A binder at this site on the PTS mannose transporter subunit IIAB had to cover a small nonpolar patch of leucine, valine and methionine while satisfying the arginines, glutamines and exposed loop backbone around it. All structures and binding outcomes here were computed by a predictive model, and none was measured.

Target sequence: MAIIATRIDGRLIHGQVANLWTTKLNIGRIMVIDDAVAQNDIEKQGLKLACPPGVKLSILPIEKAANNIKEGKYDSQRLLIVARRPENFLRLVEYGVELPELNVGNMSQTPETRSVTRSINVVDKDIADFDALAAKGVKLFAQMVPGDSPKDFMPLLDKVR

Starting binder, a helical miniprotein of 83 residues: SKEKERKIRLLEKMVIYLYDMEQEMFRLVRDPKKFKINKKRFQALEDKLFYKALKMTPDELEKEFEEVKKKLDEELEKYKKEN

Backbone model:
């Protein structure tokens, strides 16, 4: 069983949030899926420093991540996949990785966003990508920290349509 | 242990509070330079509180968190009145 959890986090690896989730779920590897970050040595170094001790880190382009998962490279590991936006997970699914669920943990505010919750902020493109994920059978939930009860995300999203 | 579980829950509440405060101050300030400074400030405060928690009882950590909340809530109210 490779994929233990999938999570949207606007900071990708928010050190203390990452500590909480990796500890709760006994995660062995965080996989960041982002085509741009995978090509950016400065951002990759920042993520290496932010990664919890004792947790391995992969920073990969989305298609390569999908191929590695399908080839079974991580089958003996407990994997947490993180990305900033729903688009990244939609593309992962389009490359053939099955995602039964996705945690919308937090999404950063910009001048262009509307707030779904105080911690989850979206633009129209995000809404479309969430709809596409839901249409593909991905169960979307919102849970910032392990100790909170998860909330169904799509009803929350409806409030900002 | 129950003491450990209580400390973890307090730390979770602290993470949520600090993240929400950072986002609220971004909305009020709307200056990219000040936002970057506030983001770094909140990240440092979070790290400091997690480090302190290693050596605190749950009661001590709760008191520390309430003092942090009081100071930041007052700062937020000041921003609201000025903006």
């Amino acid at each position: 069983m490779a994929i233990i959890a999938t999570r949207i986090d606007g900071r990708l690896i928010h050190g203390q949030v990452a500590n909480l989730w990796t500890t709760k779920l006994n995660i062995g590897r965080i996989m960041v899926i982002d085509d741009a970050v995978a090509q950016n040595d400065i951002e990759k170094q920042g993520l290496k420093l932010a990664c919890p001790p004792g947790v391995k880190l992969s920073i990969l382009p989305i298609e390569k991540a999908a191929n590695n998962i399908k080839e079974g490279k991580y089958d003996s590991q407990r994997l947490l996949i993180v990305a900033r936006r729903p688009e990244n997970f939609l593309r992962l699914v389009e490359y053939g990785v099955e995602l039964p669920e996705l945690n919308v943990g937090n999404m950063s505010q910009t001048p262009e966003t509307r707030s779904v919750t105080r911690s989850i902020n979206v633009v129209d493109k995000d809404i479309a990508d969430f709809d596409a994920l839901a249409a593909k059978g991905v169960k979307l939930f919102a849970q910032m920290v392990p100790g909170d009860s998860p909330k169904d995300f799509m009803p929350l999203l409806d409030k900002v349509r | 242990s129950k003491e450990k579980e209580r400390k973890i829950r307090l730390l979770e509440k602290m993470v949520i509070y600090l993240y929400d405060m950072e986002q609220e101050m971004f909305r009020l300030v709307r200056d990219p330079k000040k936002f970057k400074i506030n983001k770094k400030r909140f990240q440092a405060l979070e790290d400091k509180l997690f480090y302190k928690a290693l050596k605190m009882t749950p009661d001590e950590l709760e008191k520390e968190f309430e003092e942090v909340k009081k100071k930041l809530d007052e700062e937020l109210e000041k921003y609201k009145k000025e903006n």

The binder met the target with its first two helices. Each candidate carried two substitutions and was compared with the baseline, the best design up to that point.

The first candidate changed leucine 11, which had no steady contact, to glutamine, and glutamine 23, hydrogen-bonded to target Gln109, to histidine. For this binder, the pair was predicted to help binding, and it became the baseline. Binder His23 lay against target Arg118 and bonded to its backbone, plausibly anchoring that loop, while Gln11 only grazed the target. Binder Val15 gained packing, although salt bridges elsewhere were lost.

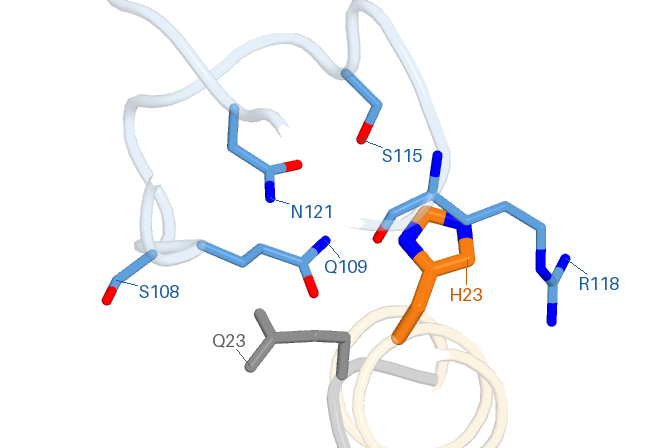
Glutamine 23 (gray, old) to histidine (orange, new), with target Gln109 and Arg118 in blue. These views use one predicted model apiece and draw its polar contacts as dashes; the text follows the consensus of the predictions, so the two can differ.

Next, glutamine 11, grazing target Gln16 and Leu20, went to phenylalanine, and glutamine 43, resting on target Arg11, to alanine. Put simply, the binder was predicted to stick far less tightly. The ring settled onto Gln16 and Leu20, but the alanine scarcely reached Arg11 and binder Val15 lost its packing, suggesting that the added bulk displaced the helix.

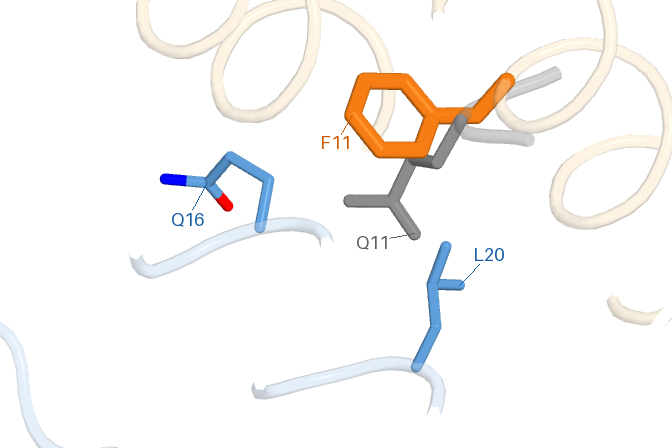
Glutamine 11 to phenylalanine, beside target Gln16 and Leu20.

Tyrosine 19, lying against target His14, Asn106, Ser119 and Met144, was changed to asparagine, and the noncontacting valine 29 to leucine. The modelled grip tightened, and both were carried forward. Binder Asn19 still touched Ser119 and Met144 and bonded to the backbone of target Arg118, while the leucine made no contact. A compact amide may have suited this partly polar recess better.

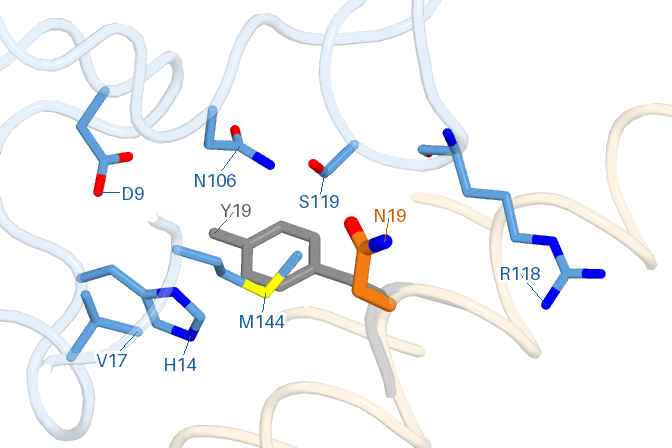
Tyrosine 19 to asparagine, among target His14, Arg118, Ser119 and Met144.

Proline 32 to leucine and lysine 48 to glutamate altered two second-helix residues without steady contacts. Predicted affinity stood below the baseline's. Only the leucine reached the target, at Pro111, so the contacts did not explain the loss.

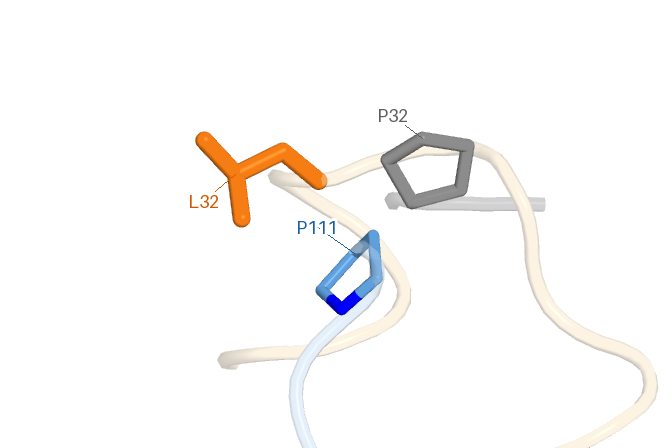
Proline 32 to leucine, near target Pro111.

Glutamate 12 to leucine came with aspartate 47 to glutamine. The glutamate had rested on target Leu20 and Val145 and bonded to the Gly147 backbone, while the aspartate had paired with target Arg11. Per the model, binding moved sharply downward. The binder could not be placed reliably, so its new contacts were unknown, though leucine could not have supplied that hydrogen bond, nor glutamine the salt bridge.

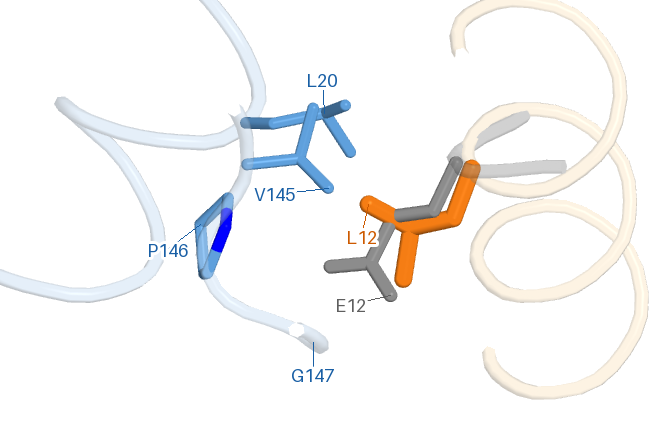
Glutamate 12 to leucine, with target Leu20, Val145 and Gly147.

Glutamine 11, still at the fringe of the interface, then went to methionine, and phenylalanine 26, against target Gln109, to glutamine. These substitutions were expected to hinder binding. The methionine found no steady partner, and the new glutamine still met Gln109, perhaps covering it less well than a flat ring.

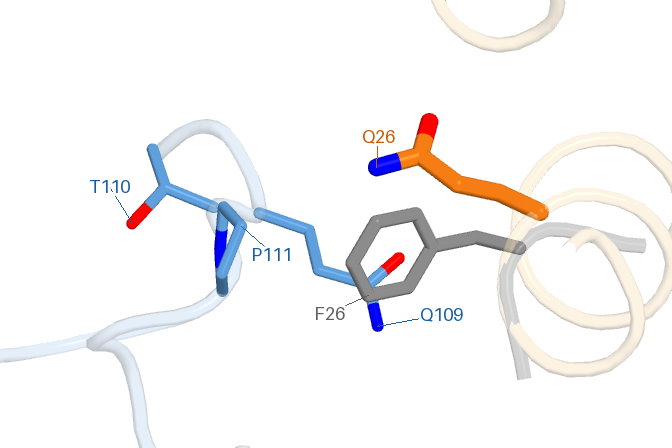
Phenylalanine 26 to glutamine, beside target Gln109, Thr110 and Pro111.

Glutamate 46, salt-bridged to target Arg11 and hydrogen-bonded to His14, was changed to lysine, and leucine 49, brushing target Gln16, to arginine. The modelled binder stuck less tightly. The lysine made only glancing contacts and the arginine none that lasted, probably because positive charge was unwelcome near Arg11.

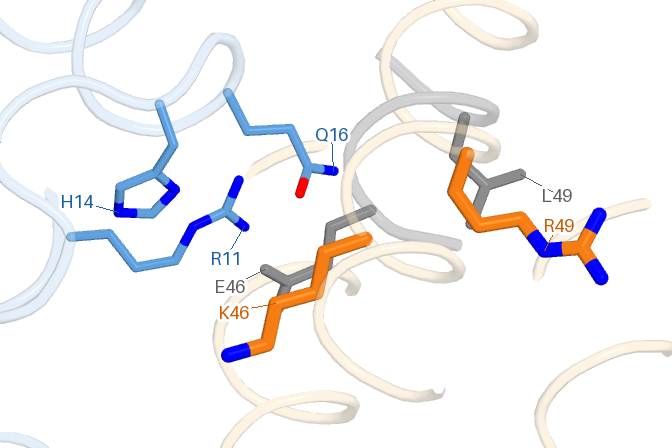
Glutamate 46 to lysine and leucine 49 to arginine, with target Arg11, His14 and Gln16.

Valine 15, nestled among target Gln16, Val17, Met144 and Val145, went to glutamate, and glutamate 24, just reaching target Arg118, to aspartate. The predicted grip loosened. Binder Asp24 formed a salt bridge with Arg118, but Glu15 retained only target Val145. Placing a carboxylate in a largely nonpolar hollow likely cost more than the bridge returned.

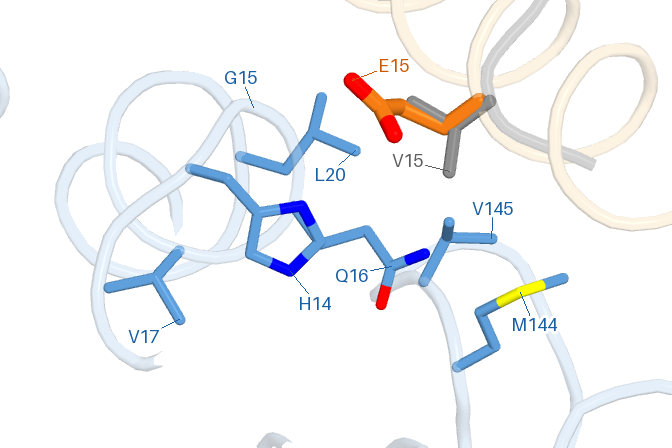
Valine 15 to glutamate, among target Gln16, Val17, Met144 and Val145.

Arginine 27 to asparagine, in the first helix, and tyrosine 79 to leucine, in the third, replaced residues with no steady target contact. Computed affinity stood above that of the baseline, which this candidate replaced. Binder Asn27 hydrogen-bonded to target Gln109, and binder Phe26 gained contact with target Pro111. A closer fit to that loop seemed the likely reason, though the noncontacting leucine may have contributed.

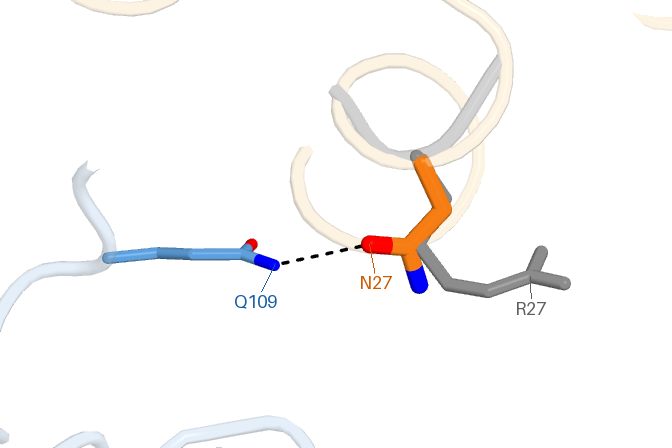
Arginine 27 to asparagine, beside target Gln109.

Glutamine 11, skimming target Gln16 and Leu20, was returned to leucine, and the noncontacting proline 32 went to lysine. In the model, binding fell steeply. The leucine skimmed the same residues, and the lysine reached target Pro111 and paired with Glu112. However, binder His23 and Phe26 both let go of target Gln109, suggesting a disturbed fit along the loop.

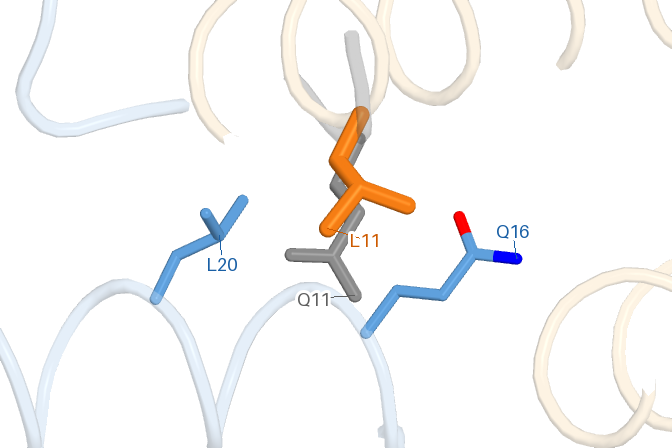
Glutamine 11 to leucine, near target Gln16 and Leu20.

Proline 32 to leucine recurred, now with glutamine 43 to tyrosine; only the glutamine had touched the target, at Arg11. This combination was predicted to hinder binding. The tyrosine kept that contact and the leucine met target Pro111, but binder His23 lost its hydrogen bonds. Every candidate lacking the proline had fared worse, hinting that it shaped the start of the second helix.

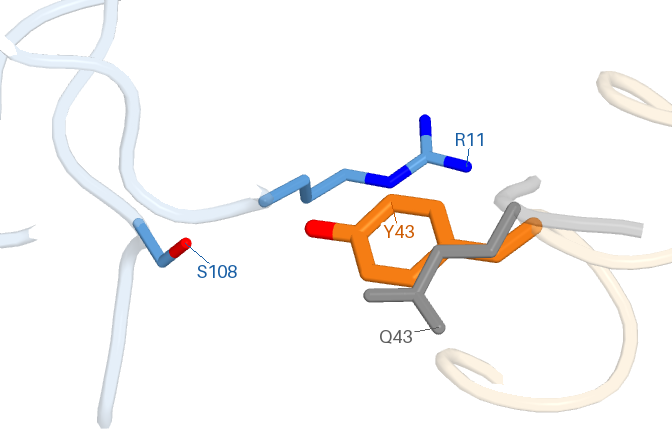
Glutamine 43 to tyrosine, with target Arg11 and Ser108.

Glutamine 11 to glutamate, at the fringe, accompanied glutamate 12 to alanine, at the position touching target Leu20, Val145 and Gly147. The binder was expected to stick much less tightly. Its Glu11 only brushed the surface, Ala12 kept just target Leu20, and His23 again lost its hydrogen bonds. Giving up the Gly147 backbone bond plausibly unseated the helix.

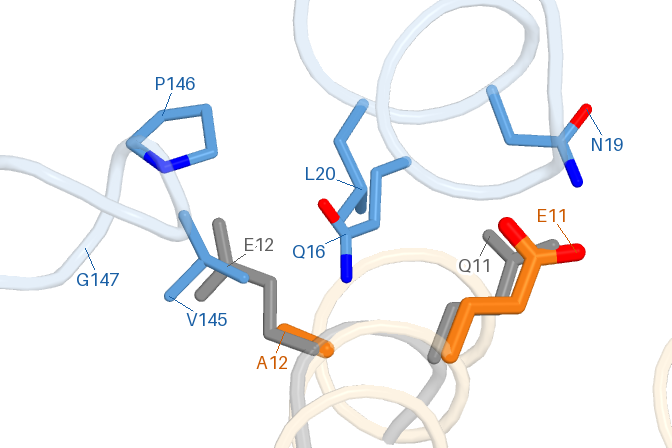
Glutamine 11 to glutamate and glutamate 12 to alanine, near target Leu20, Val145 and Gly147.

Glutamate 12 to methionine and valine 15 to phenylalanine changed two residues that shared target Val145. The computed grip loosened greatly. Both new side chains packed extensively, the ring adding target His14, but the bond to target Gly147 disappeared. Extra nonpolar contact apparently could not replace it, or the ring crowded the hollow.

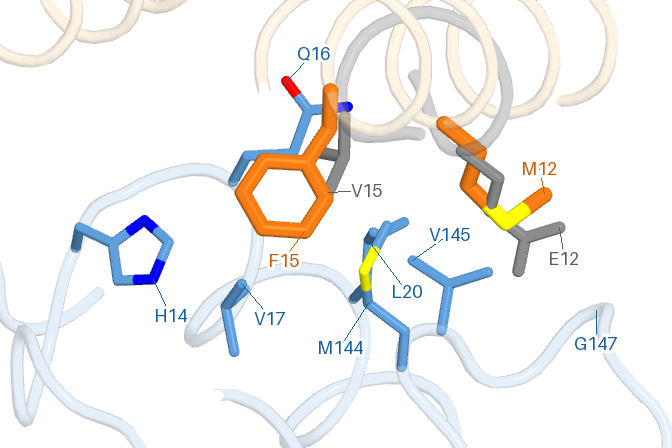
Glutamate 12 to methionine and valine 15 to phenylalanine, with target His14, Val145 and Gly147.

Histidine 23, bonded to target Gln109 and the Arg118 backbone, reverted to glutamine, while the noncontacting phenylalanine 42 went to alanine. Predicted affinity lay below the baseline's. The glutamine touched both target residues but bonded to Ser115 instead, and binder Phe35 left target Pro111. The exchanged bonds may have been poorer, or the alanine, still off the interface, may have weakened the fold.

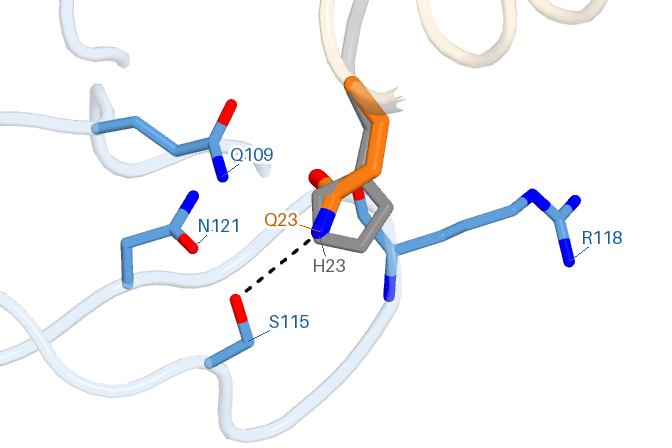
Histidine 23 to glutamine, among target Gln109, Ser115 and Arg118.

Lysine 39 to arginine and tyrosine 51 to alanine replaced residues that grazed target Ser108 and Leu49, respectively. Modelled binding moved neither up nor down, and the baseline stayed. The arginine bonded to the backbone of target Gln109 and the alanine lost touch, seemingly minor changes at the rim.

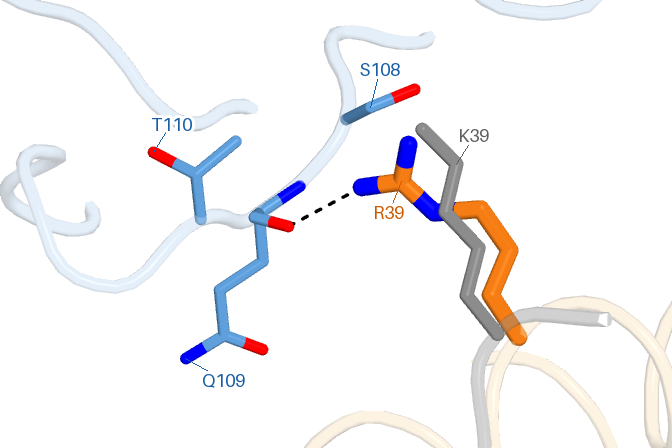
Lysine 39 to arginine, beside target Ser108, Gln109 and Thr110.

Isoleucine 16, on target Val145, went to histidine, and asparagine 27, bonded to target Gln109, to glutamine. The pair was binding-neutral in the prediction and was not kept. The histidine met target Met144 and bonded to Asp148, perhaps offsetting the weakened contacts of binder positions 23, 26 and 27 with Gln109.

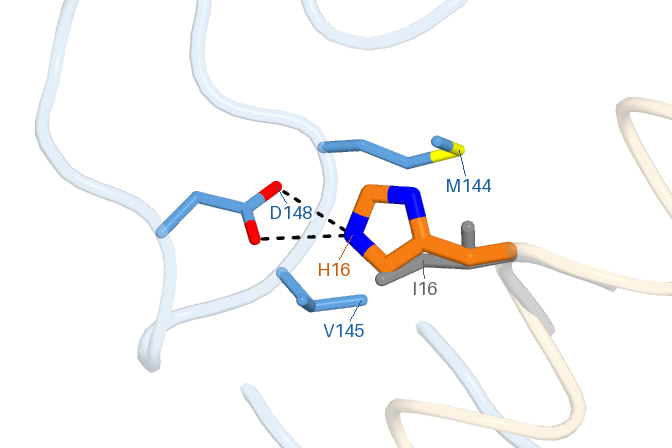
Isoleucine 16 to histidine, with target Met144, Val145 and Asp148.

Aspartate 47, by now without a steady partner, went to threonine, and phenylalanine 50, covering target Gly15, Gln16 and Asn19, to tyrosine. The binder was predicted to stick much as before, so the baseline held. The threonine made no contact and the tyrosine covered the same residues, suggesting that either ring served.

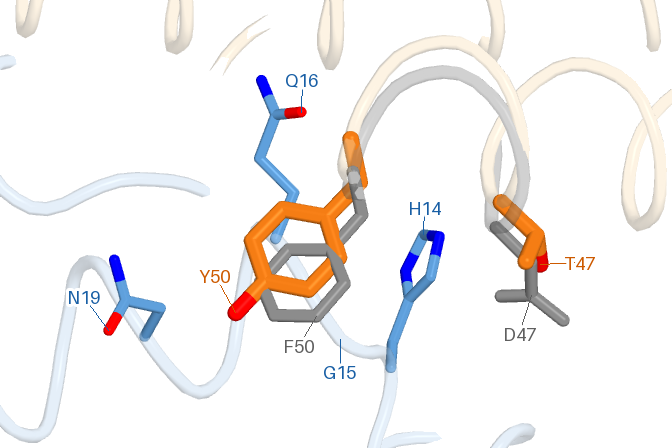
Aspartate 47 to threonine and phenylalanine 50 to tyrosine, near target Gly15, Gln16 and Asn19.

Aspartate 20, salt-bridged to target Arg118, was changed to glutamate, and phenylalanine 26, spanning target Gln109, Thr110 and Pro111, to valine. The modelled grip slackened. The bridge survived, but the valine hardly reached Gln109, making the missing ring the likelier cause, even though binder Phe35 picked up contacts there.

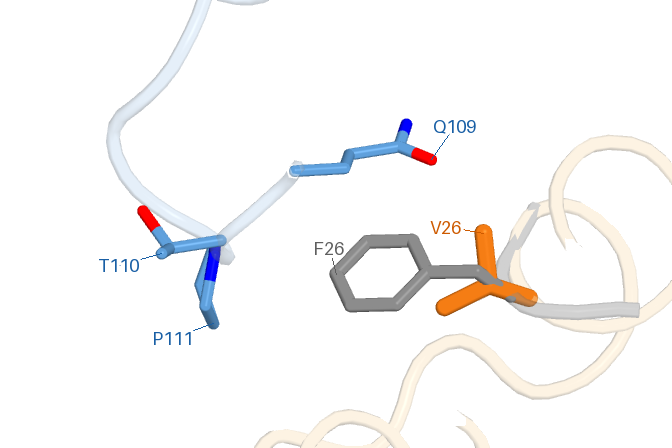
Phenylalanine 26 to valine, beside target Gln109, Thr110 and Pro111.

The best design was the ninth candidate, predicted to bind far better than the start, with a confidently modelled interface. It had acquired Gln11, Asn19, His23, Asn27, Leu29 and Leu79.

Final sequence: SKEKERKIRLQEKMVIYLNDMEHEMFNLLRDPKKFKINKKRFQALEDKLFYKALKMTPDELEKEFEEVKKKLDEELEKLKKEN

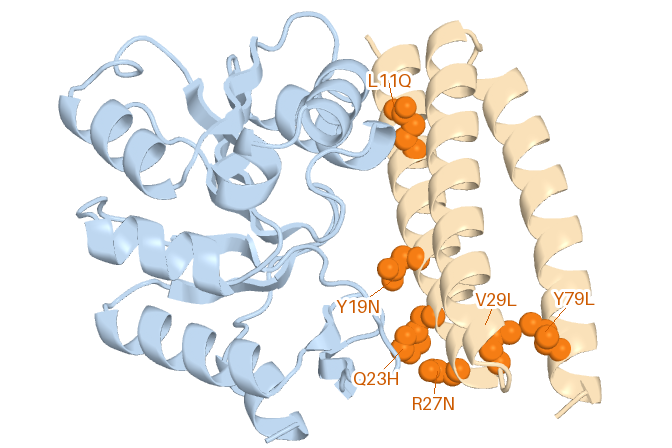
The final complex, with the target pale blue, the binder pale orange and substituted side chains as orange spheres.

Because substitutions came in pairs, preferences at single positions remained inferences. On the first helix, the predictions favored Glu12 reaching the target's Gly147 backbone, a small nonpolar Val15 against target Met144 and Val145, a compact Asn19, and an acid at position 20 facing target Arg118. Further along, they favored binder His23 and Asn27 hydrogen-bonding to target Gln109, with an aromatic ring at position 26 covering that loop. On the second helix, they favored an acid at position 46 beside target Arg11 and His14, and accepted phenylalanine or tyrosine at position 50.

The predictions argued against replacing binder Glu12 with nonpolar residues, putting charge or bulk at position 15, reversing the charge at position 46, or giving up the binder's Gln11 or Pro32. Above all, they favored preserving hydrogen bonds to the target's loops over adding nonpolar contact at their expense.